Reading side-chain changes in a minibinder against an actinomycete protein

An arginine on one strand of the target meets the starting binder with both its backbone and its side chain, pairing with a binder strand while forming a salt bridge to a glutamate. The target is a programmed cell death protein 2 C-terminal domain-containing protein from Actinomycetes, possibly just one domain of it, and its partner is a 63-residue minibinder.

Target sequence: MLRRWWFMERLRPTVPEQRTPEVSKERQQLVLEEWAAARERLDRLVSARVTAVGDVLRTAELPPGAGLSAPPGSDPRARSDCAWAFDAFQAAGKLLDEAADLPDLAAAAVLADRALERFAAVHARAAGQPVPKAARRCFYNPLHMAAEDTSSPARKQHRQRARRRTGPREAAADRRPACPSCRRAILAGQTPDVLPALIPVKLSRLRTARVLVPYYAVPQQWSLWSVCACGAYGDEWPSLVLRGEHRKRAAAARKR

Starting binder: SLPNPEFVELDGPPTEEEAENLIEGFRMLFEATVKNDGATEEDYQANLATFERWVEFVRELAQ

Co-folded model of the target and the binder:
Amino acid sequence: MLRRWWFMERLRPTVPEQRTPEVSKERQQLVLEEWAAARERLDRLVSARVTAVGDVLRTAELPPGAGLSAPPGSDPRARSDCAWAFDAFQAAGKLLDEAADLPDLAAAAVLADRALERFAAVHARAAGQPVPKAARRCFYNPLHMAAEDTSSPARKQHRQRARRRTGPREAAADRRPACPSCRRAILAGQTPDVLPALIPVKLSRLRTARVLVPYYAVPQQWSLWSVCACGAYGDEWPSLVLRGEHRKRAAAARKR
Amino acid sequence: SLPNPEFVELDGPPTEEEAENLIEGFRMLFEATVKNDGATEEDYQANLATFERWVEFVRELAQ
């Protein structure tokens, strides 16, 4: 039985958000130190998770018809899903080894979890058991899990009616999938615990700075992760990582 | 409700000209992101509010 691994630990720098602009050397050093500590902690946690996923995939038997040696047409869905799961695990390992920034590490965790979820779904189908519903990821920080199951027709209808009568904060809190903590922050008018990206920005031909922005603010030409919640949405990300696309985009960001 | 940008490797405040260059760079990045997200009107407005907060922050740094 595969267990769900869950990150709810705050990864934002612990330095409080400033109400007034600040660029002092002391502030920048604190932010850099908190970023480095967060990166080191996330690297350790993601490494442990990728290792645990690899152990499960290595020791579990493939269901009948899932391997490439199975007879043609025996179970093409199971074969495709297993191939995707192994590719996602490989991509997670590559991201962990090559990570330049926190979103790369988050994507490694997301793809490792999705490898397990896809693998578990194949086994459930082969056993004639209900397929577990895939967890929804928090948009603001894809290391967070969204708490609610929104698939029920009655629950969907209730939400639609509630939206018509709610104020701006409730509408904002429902705009994107959010874990309970991020949702509470939005409802309170506070900043959710967003996953940051550290990007270069040009000031002039001779001055480049680096800034922390929300990961979803980085254009696709410089990051794979901004539109997909670090690989949570869509199935194309493992193959793109295995071809090195994440590195190509990171390199393009540095040339700006 | 989103955090202000945190500069990590900025040696001194930007000049007014550097601030305007940075804002133009942020605008290009922001507009590309909004286009690529296939955003609803609500998503566009939320992202626009974030961008405008960053513009204000950068201009204040240059003062």
């Amino acid at each position: 039985m595969l267990r769900r691994w869950w990150f709810m630990e705050r990864l934002r720098p612990t330095v409080p958000e400033q109400r007034t602009p600040e660029v002092s050397k002391e502030r920048q050093q604190l932010v850099l130190e908190e970023w480095a500590a967060a990166r080191e902690r996330l690297d350790r946690l993601v490494s442990a998770r990728v290792t645990a996923v690899g152990d499960v995939l290595r020791t579990a038997e493939l269901p009948p018809g899932a391997g490439l040696s199975a007879p043609p047409g025996s179970d093409p869905r199971a074969r495709s899903d297993c191939a995707w799961a192994f590719d996602a695990f490989q991509a997670a390992g590559k991201l962990l080894d090559e990570a330049a920034d926190l979103p790369d590490l988050a994507a490694a965790a997301v793809l490792a979890d999705r490898a397990l979820e896809r693998f578990a779904a194949v086994h459930a189908r082969a056993a004639g058991q209900p397929v577990p519903k895939a967890a929804r990821r928090c948009f603001y920080n894809p290391l967070h899990m969204a708490a609610e199951d929104t698939s029920s027709p009655a629950r969907k209808q209730h939400r639609q009616r509630a939206r018509r009568r709610t104020g701006p904060r409730e509408a904002a809190a429902d705009r994107r999938p959010a874990c309970p903590s991020c949702r509470r922050a939005i409802l309170a008018g506070q900043t959710p615990d967003v996953l940051p990206a550290l990007i270069p920005v040009k000031l002039s031909r001779l001055r480049t700075a680096r800034v922390l922005v929300p990961y979803y603010a980085v254009p696709q030409q410089w990051s794979l992760w901004s539109v997909c919640a670090c690989g949570a949405y869509g199935d194309e990300w493992p193959s793109l990582v295995l071809r090195g696309e994440h590195r190509k985009r990171a390199a393009a960001a540095r040339k700006r | 409700s989103l955090p202000n940008p945190e500069f990590v490797e900025l040696d001194g405040p930007p000049t007014e000209e550097e601030a305007e260059n940075l804002i133009e760079g942020f605008r290009m990045l922001f507009e590309a992101t909004v286009k690529n997200d296939g955003a609803t009107e609500e998503d566009y407005q939320a992202n626009l509010a974030t961008f405008e907060r960053w513009v204000e922050f950068v201009r204040e740094l240059a003062q």

That arginine is target R210. The binder's strand runs alongside it, helix 1 lies against target L203, V211 and P219, and helix 2 reaches target P21, V23 and R175. Every structure and outcome here is computed by a predictive model, and none is measured. Each candidate is made from, and compared with, the best design so far, called the reference.

Tighter or looser binding after D11→L?

Result: Looser, in the prediction. This binder loop position keeps its backbone hydrogen bond to target R207, but the pose shifts and binder L10 loses its packing against target V23 and A209. Aspartate may support the loop's shape better than a greasy leucine does. The starting design remains the reference.

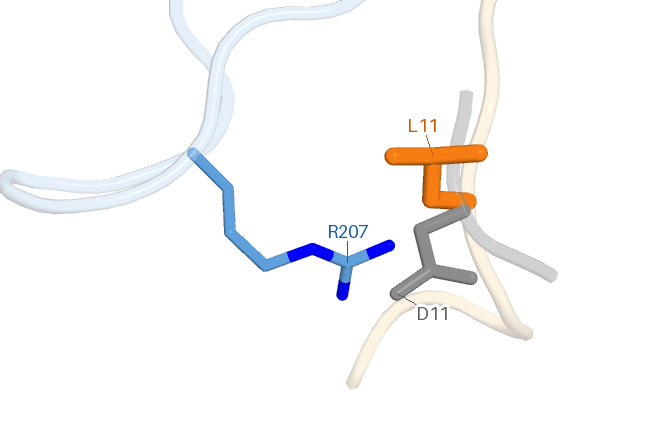
D11→L beside target R207, with the old side chain in gray, the new one in orange and the target's residues in blue. These views use one predicted model apiece and draw its polar contacts as dashes; some don't hold up in repeat predictions, and the text doesn't count them.

How would you describe the impact of P13→W/L29→E on binding?

Result: Strongly negative, most likely. In the reference, binder P13 rests on target V23, and binder L29 on target I199 and P219. The candidate cannot be placed reliably, so its contacts are unknown. A charge on a nonpolar patch and the loss of a rigid proline are both plausible causes, and neither change is kept.

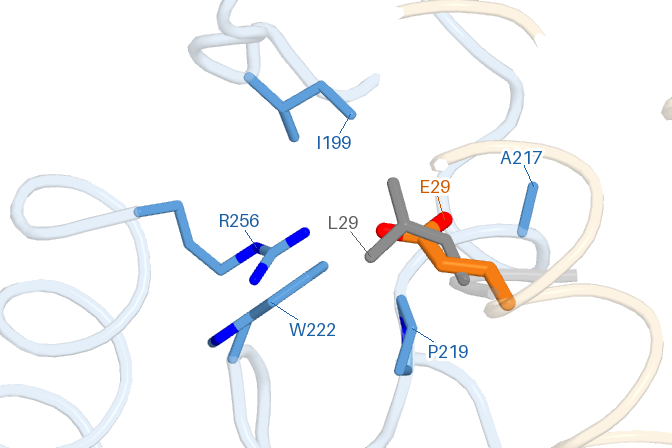
L29→E, overlaid on the reference pose, among target I199, A217, P219, W222 and R256.

Gain, loss or no change from F7→I/D37→T?

Result: A large predicted gain. On the binder strand, F7 packs against target V211, whereas I7 meets target V23. In helix 1, D37 only grazes target R176, whereas T37 hydrogen-bonds to it through the backbone and sits against target F139 and Y216. Threonine's methyl group may suit those rings better than a carboxylate, though the credit cannot be divided between the changes. Both enter the new reference.

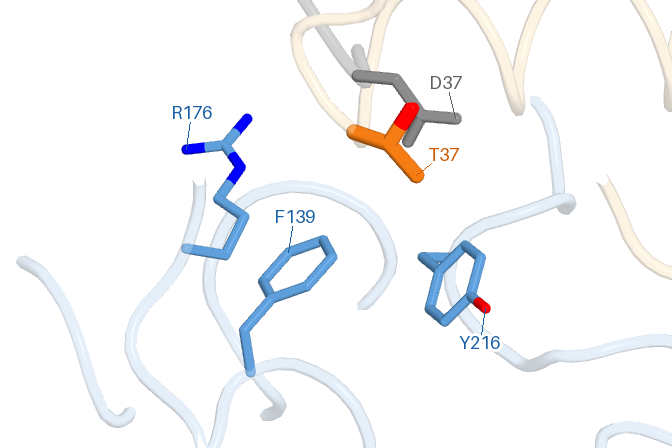
D37→T with target F139, R176 and Y216, the earlier binder overlaid on the candidate's pose.

Is I7→Q/E9→S likely to be harmful to binding?

Result: Yes, it is predicted to be harmful. Binder position 7 leaves target V23 for target W5 as the pose moves. Just past the strand, binder S9 still pairs with the backbone of target R210, but lacks glutamate's salt bridge to it and the backbone hydrogen bond to target Q28. Either the lost charge or the lost nonpolar side chain could matter. The reference stands.

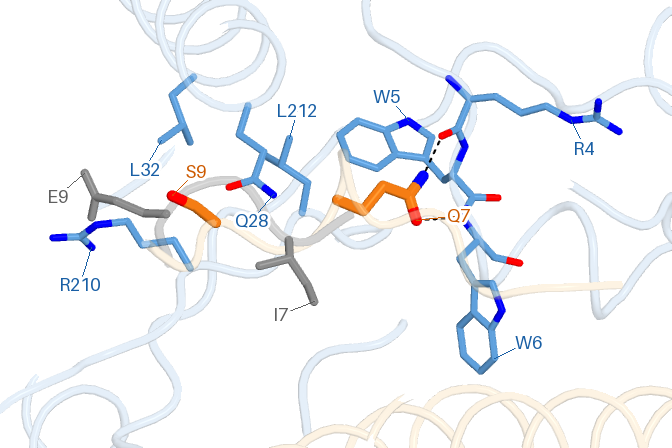
I7→Q/E9→S with nearby target residues, including W5, Q28, L32, R210 and L212.

Rate W54→Y: helps, hurts, or neutral?

Result: Neutral, as modelled. Both rings pack against target P21 from helix 2, suggesting that a smaller aromatic can cover this proline adequately. Binder T37 loses its backbone hydrogen bond to target R176 at no clear cost. The reference keeps W54.

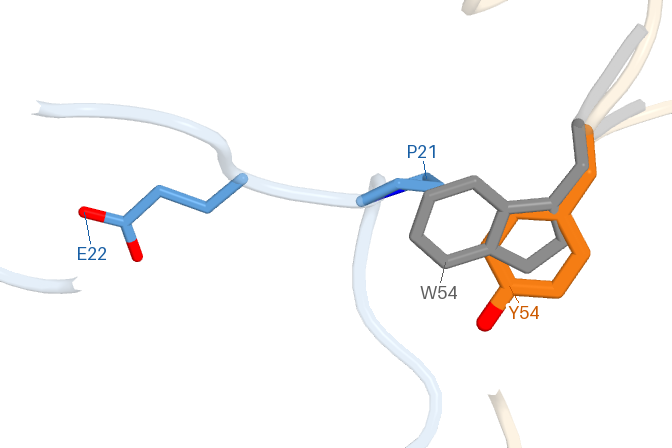
W54→Y next to target P21 and E22.

Is binding tighter or looser after F26→L?

Result: Tighter, by prediction. This helix 1 position touches target V211 before and after, and binder L29 now reaches that valine too. Binder V8 and E9 add packing on target Q28 and L32, respectively, while binder L22 leaves target V201. The smaller leucine may let helix and strand settle more comfortably. This candidate becomes the reference.

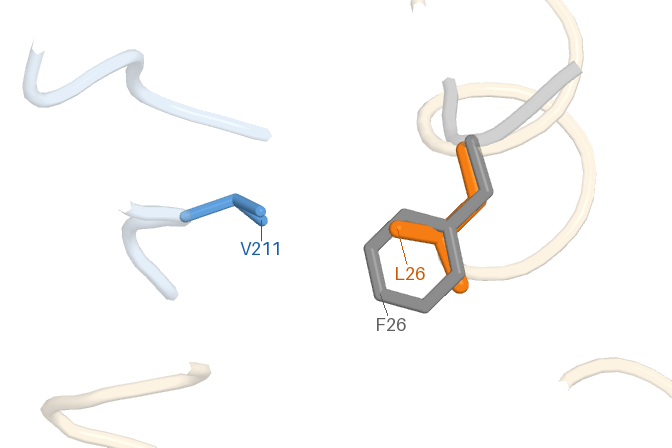
F26→L facing target V211.

What is the likely impact of L61→G on binding?

Result: Negative, according to the model. Near the end of helix 2, binder L61 lies against target V23, while glycine merely brushes target P21. Binder W54 also loses touch with that valine. Removing the side chain probably uncovers a nonpolar spot and may loosen the helix end, so L61 stays.

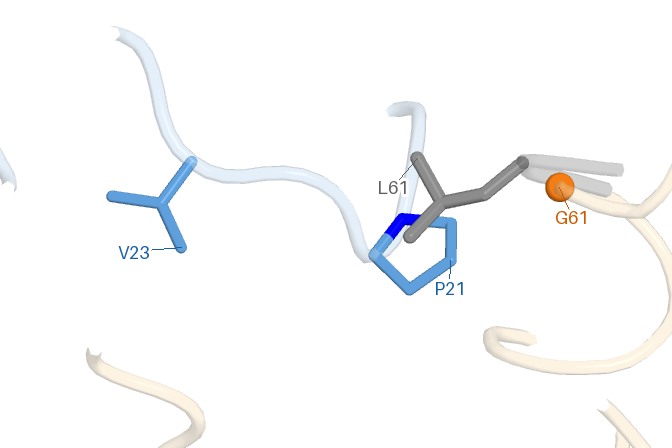
L61→G near target P21 and V23.

Does E6→W bring a gain, a loss or no change?

Result: A computed loss. From the binder strand, E6 forms a salt bridge with target R27, hydrogen-bonds to target Q18 and packs against target V31 and L212. Tryptophan preserves the backbone pairing with L212, but leans on target M8 and V213 in a shifted pose. The new packing apparently fails to repay the lost polar contacts, and the reference is unchanged.

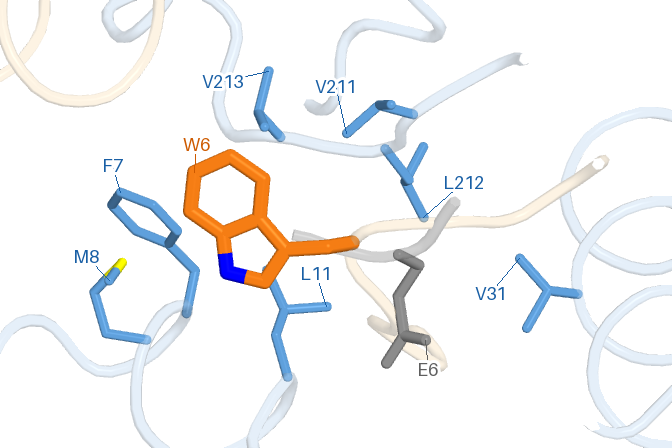
E6→W among target residues including M8, V31, V211, L212 and V213.

Is A32→L likely to harm binding?

Result: No, it is expected to be neutral. In helix 1, leucine retains alanine's contact with target P219 and adds target A217. The pose shifts, and binder S1 gains backbone hydrogen bonds to target G189 and T191, while the binder strand loses some packing on target Q28 and V31. These gains and losses may cancel. A32 is retained.

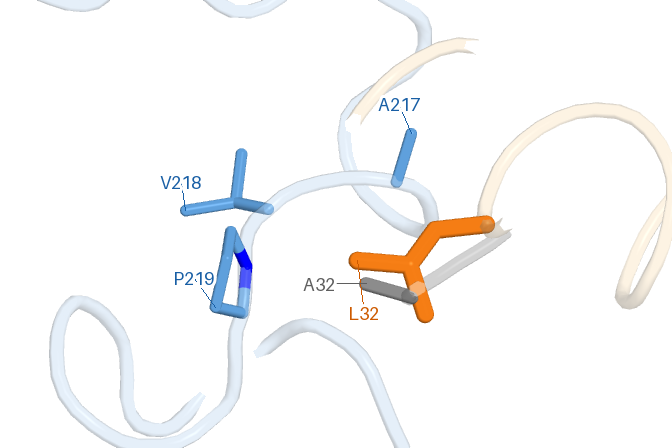
A32→L alongside target A217, V218 and P219.

Rate E9→F: does it help, hurt, or leave binding as it is?

Result: It hurts predicted binding. Phenylalanine spreads over target Q28, V31, L32, L198 and R210, but cannot make glutamate's salt bridge to R210. The binder also moves, and its E6 loses the salt bridge to target R27. Broader nonpolar contact seems a poor trade for charge pairing here, and the reference keeps E9.

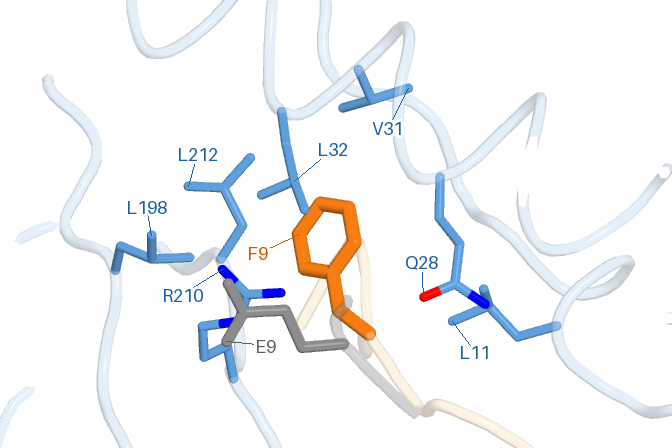
E9→F with target residues including Q28, V31, L32, L198 and R210, the earlier binder overlaid on the candidate's pose.

Tighter or looser binding after E18→P?

Result: Far looser, the model predicts. Binder E18, in helix 1, lies against target L203 and S204, hydrogen-bonds to S204 and forms a salt bridge with target R207. With proline, no dependable pose emerges. Proline removes the carboxylate and may also distort the helix, and either could explain the outcome. The change is dropped.

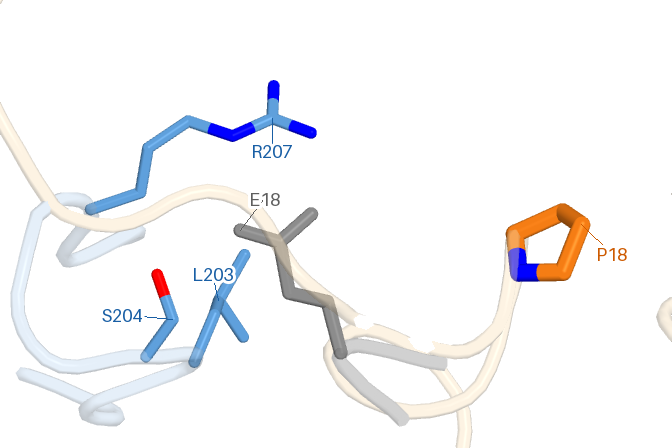
E18→P, overlaid on the reference pose, with target L203, S204 and R207.

How would you describe the effect of L22→Y/N36→I on binding?

Result: Strongly negative, as computed. Both positions are in helix 1, and position 22 contacts target L203 with either side chain. Binder N36 hydrogen-bonds to target R176 and Q220 and to the backbone of target Y216 and V218. In the altered pose, I36 offers only packing, against target F139, Y216 and V227. Losing that polar network is a plausible cause, though tyrosine's bulk may contribute. Neither change is carried forward.

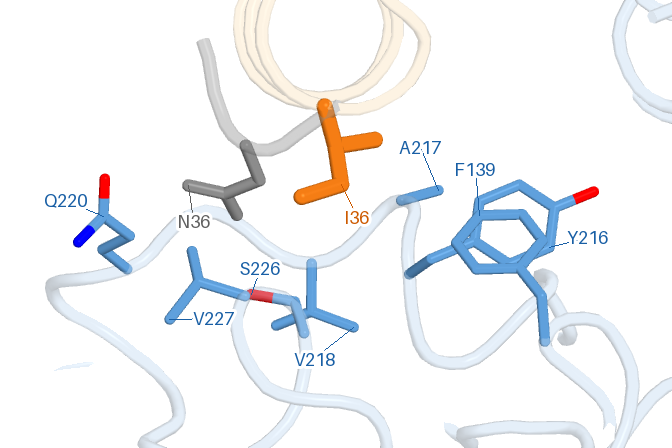
N36→I among target residues including F139, Y216, V218, Q220 and V227.

Gain, loss or no change from E42→P?

Result: Essentially no predicted change. Binder E42 touches target P168, and proline makes no lasting contact with the target. That contact appears dispensable, and the position lies at the start of helix 2, where proline is often tolerated. The reference stays as it is.

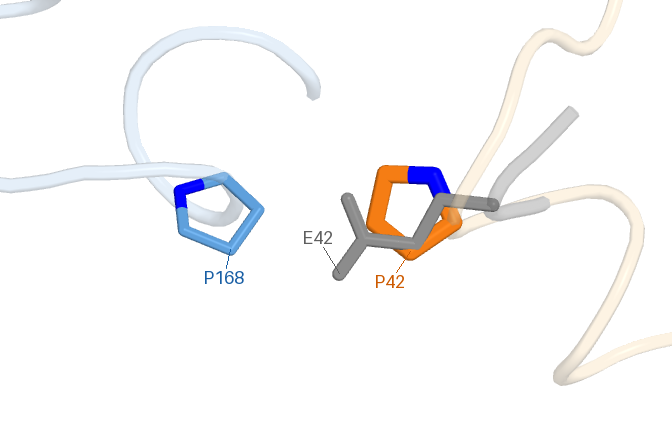
E42→P near target P168.

Is W54→H/F57→L likely to be harmful to binding?

Result: Yes, the model expects harm. In helix 2 of the reference, W54 covers target P21 and V23, and F57 covers these and target E22. Histidine finds no stable partner on the target, and leucine reaches only P21. Thinner coverage of this loop probably explains the decline, though neither change is tested alone. Both original rings stay.

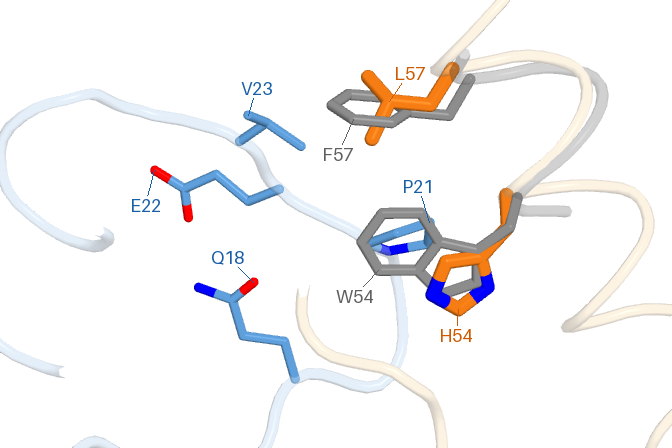
W54→H/F57→L beside target Q18, P21, E22 and V23.

Rate P3→F: helps, hurts, or neutral?

Result: It helps, in the prediction. In the binder's N-terminal loop, P3 packs against target T191 and P214, whereas phenylalanine only skims target V213, so its own contacts do not explain the gain. Elsewhere, binder L2 gains packing and a backbone hydrogen bond with target Y216, and binder E6 gains a salt bridge to target R12. Removing proline may free the loop to rearrange. This candidate becomes the reference.

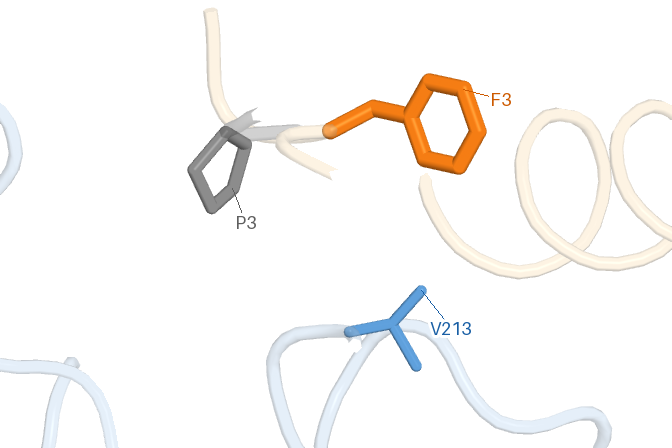
P3→F near target V213, the earlier binder overlaid on the candidate's pose.

The best design overall carries P3→F/F7→I/F26→L/D37→T. Its predicted binding is far better than that of the start, and its interface is modelled with confidence.

Final binder: SLFNPEIVELDGPPTEEEAENLIEGLRMLFEATVKNTGATEEDYQANLATFERWVEFVRELAQ

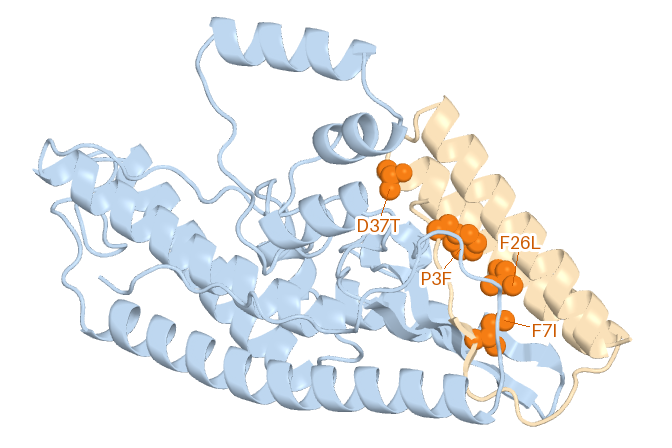
The whole final complex, with the target in pale blue, the binder in pale orange and the side chains that differ from the start as orange spheres.

The predictions favor a binder whose strand pairs with the backbone of target R210 and L212, with acidic side chains facing the surrounding arginines. Binder E6 meets target R12, R19 and R27, binder E9 meets target R210, and binder E18 meets target R207. In the binder's loops, aspartate is preferred to leucine at position 11, and phenylalanine to proline at 3.

In helix 1, the favored design has leucines at 26 and 29 against target V211, and a hydrogen-bonding asparagine at 36. Threonine at 37, against target F139 and Y216, is favored together with isoleucine at 7 in the strand. Helix 2 covers target P21 to V23 with aromatic rings at 54 and 57 and leucine at 61. Binder positions 32 and 42 tolerate the replacements tried.

The predictions disfavor trading the salt-bridging glutamates for large rings, placing proline at 18 or stripping the side chain from 61. On the less certain evidence of paired changes, they also argue against a charge at 29, a nonpolar residue at 36 and shrinking both helix 2 rings at once.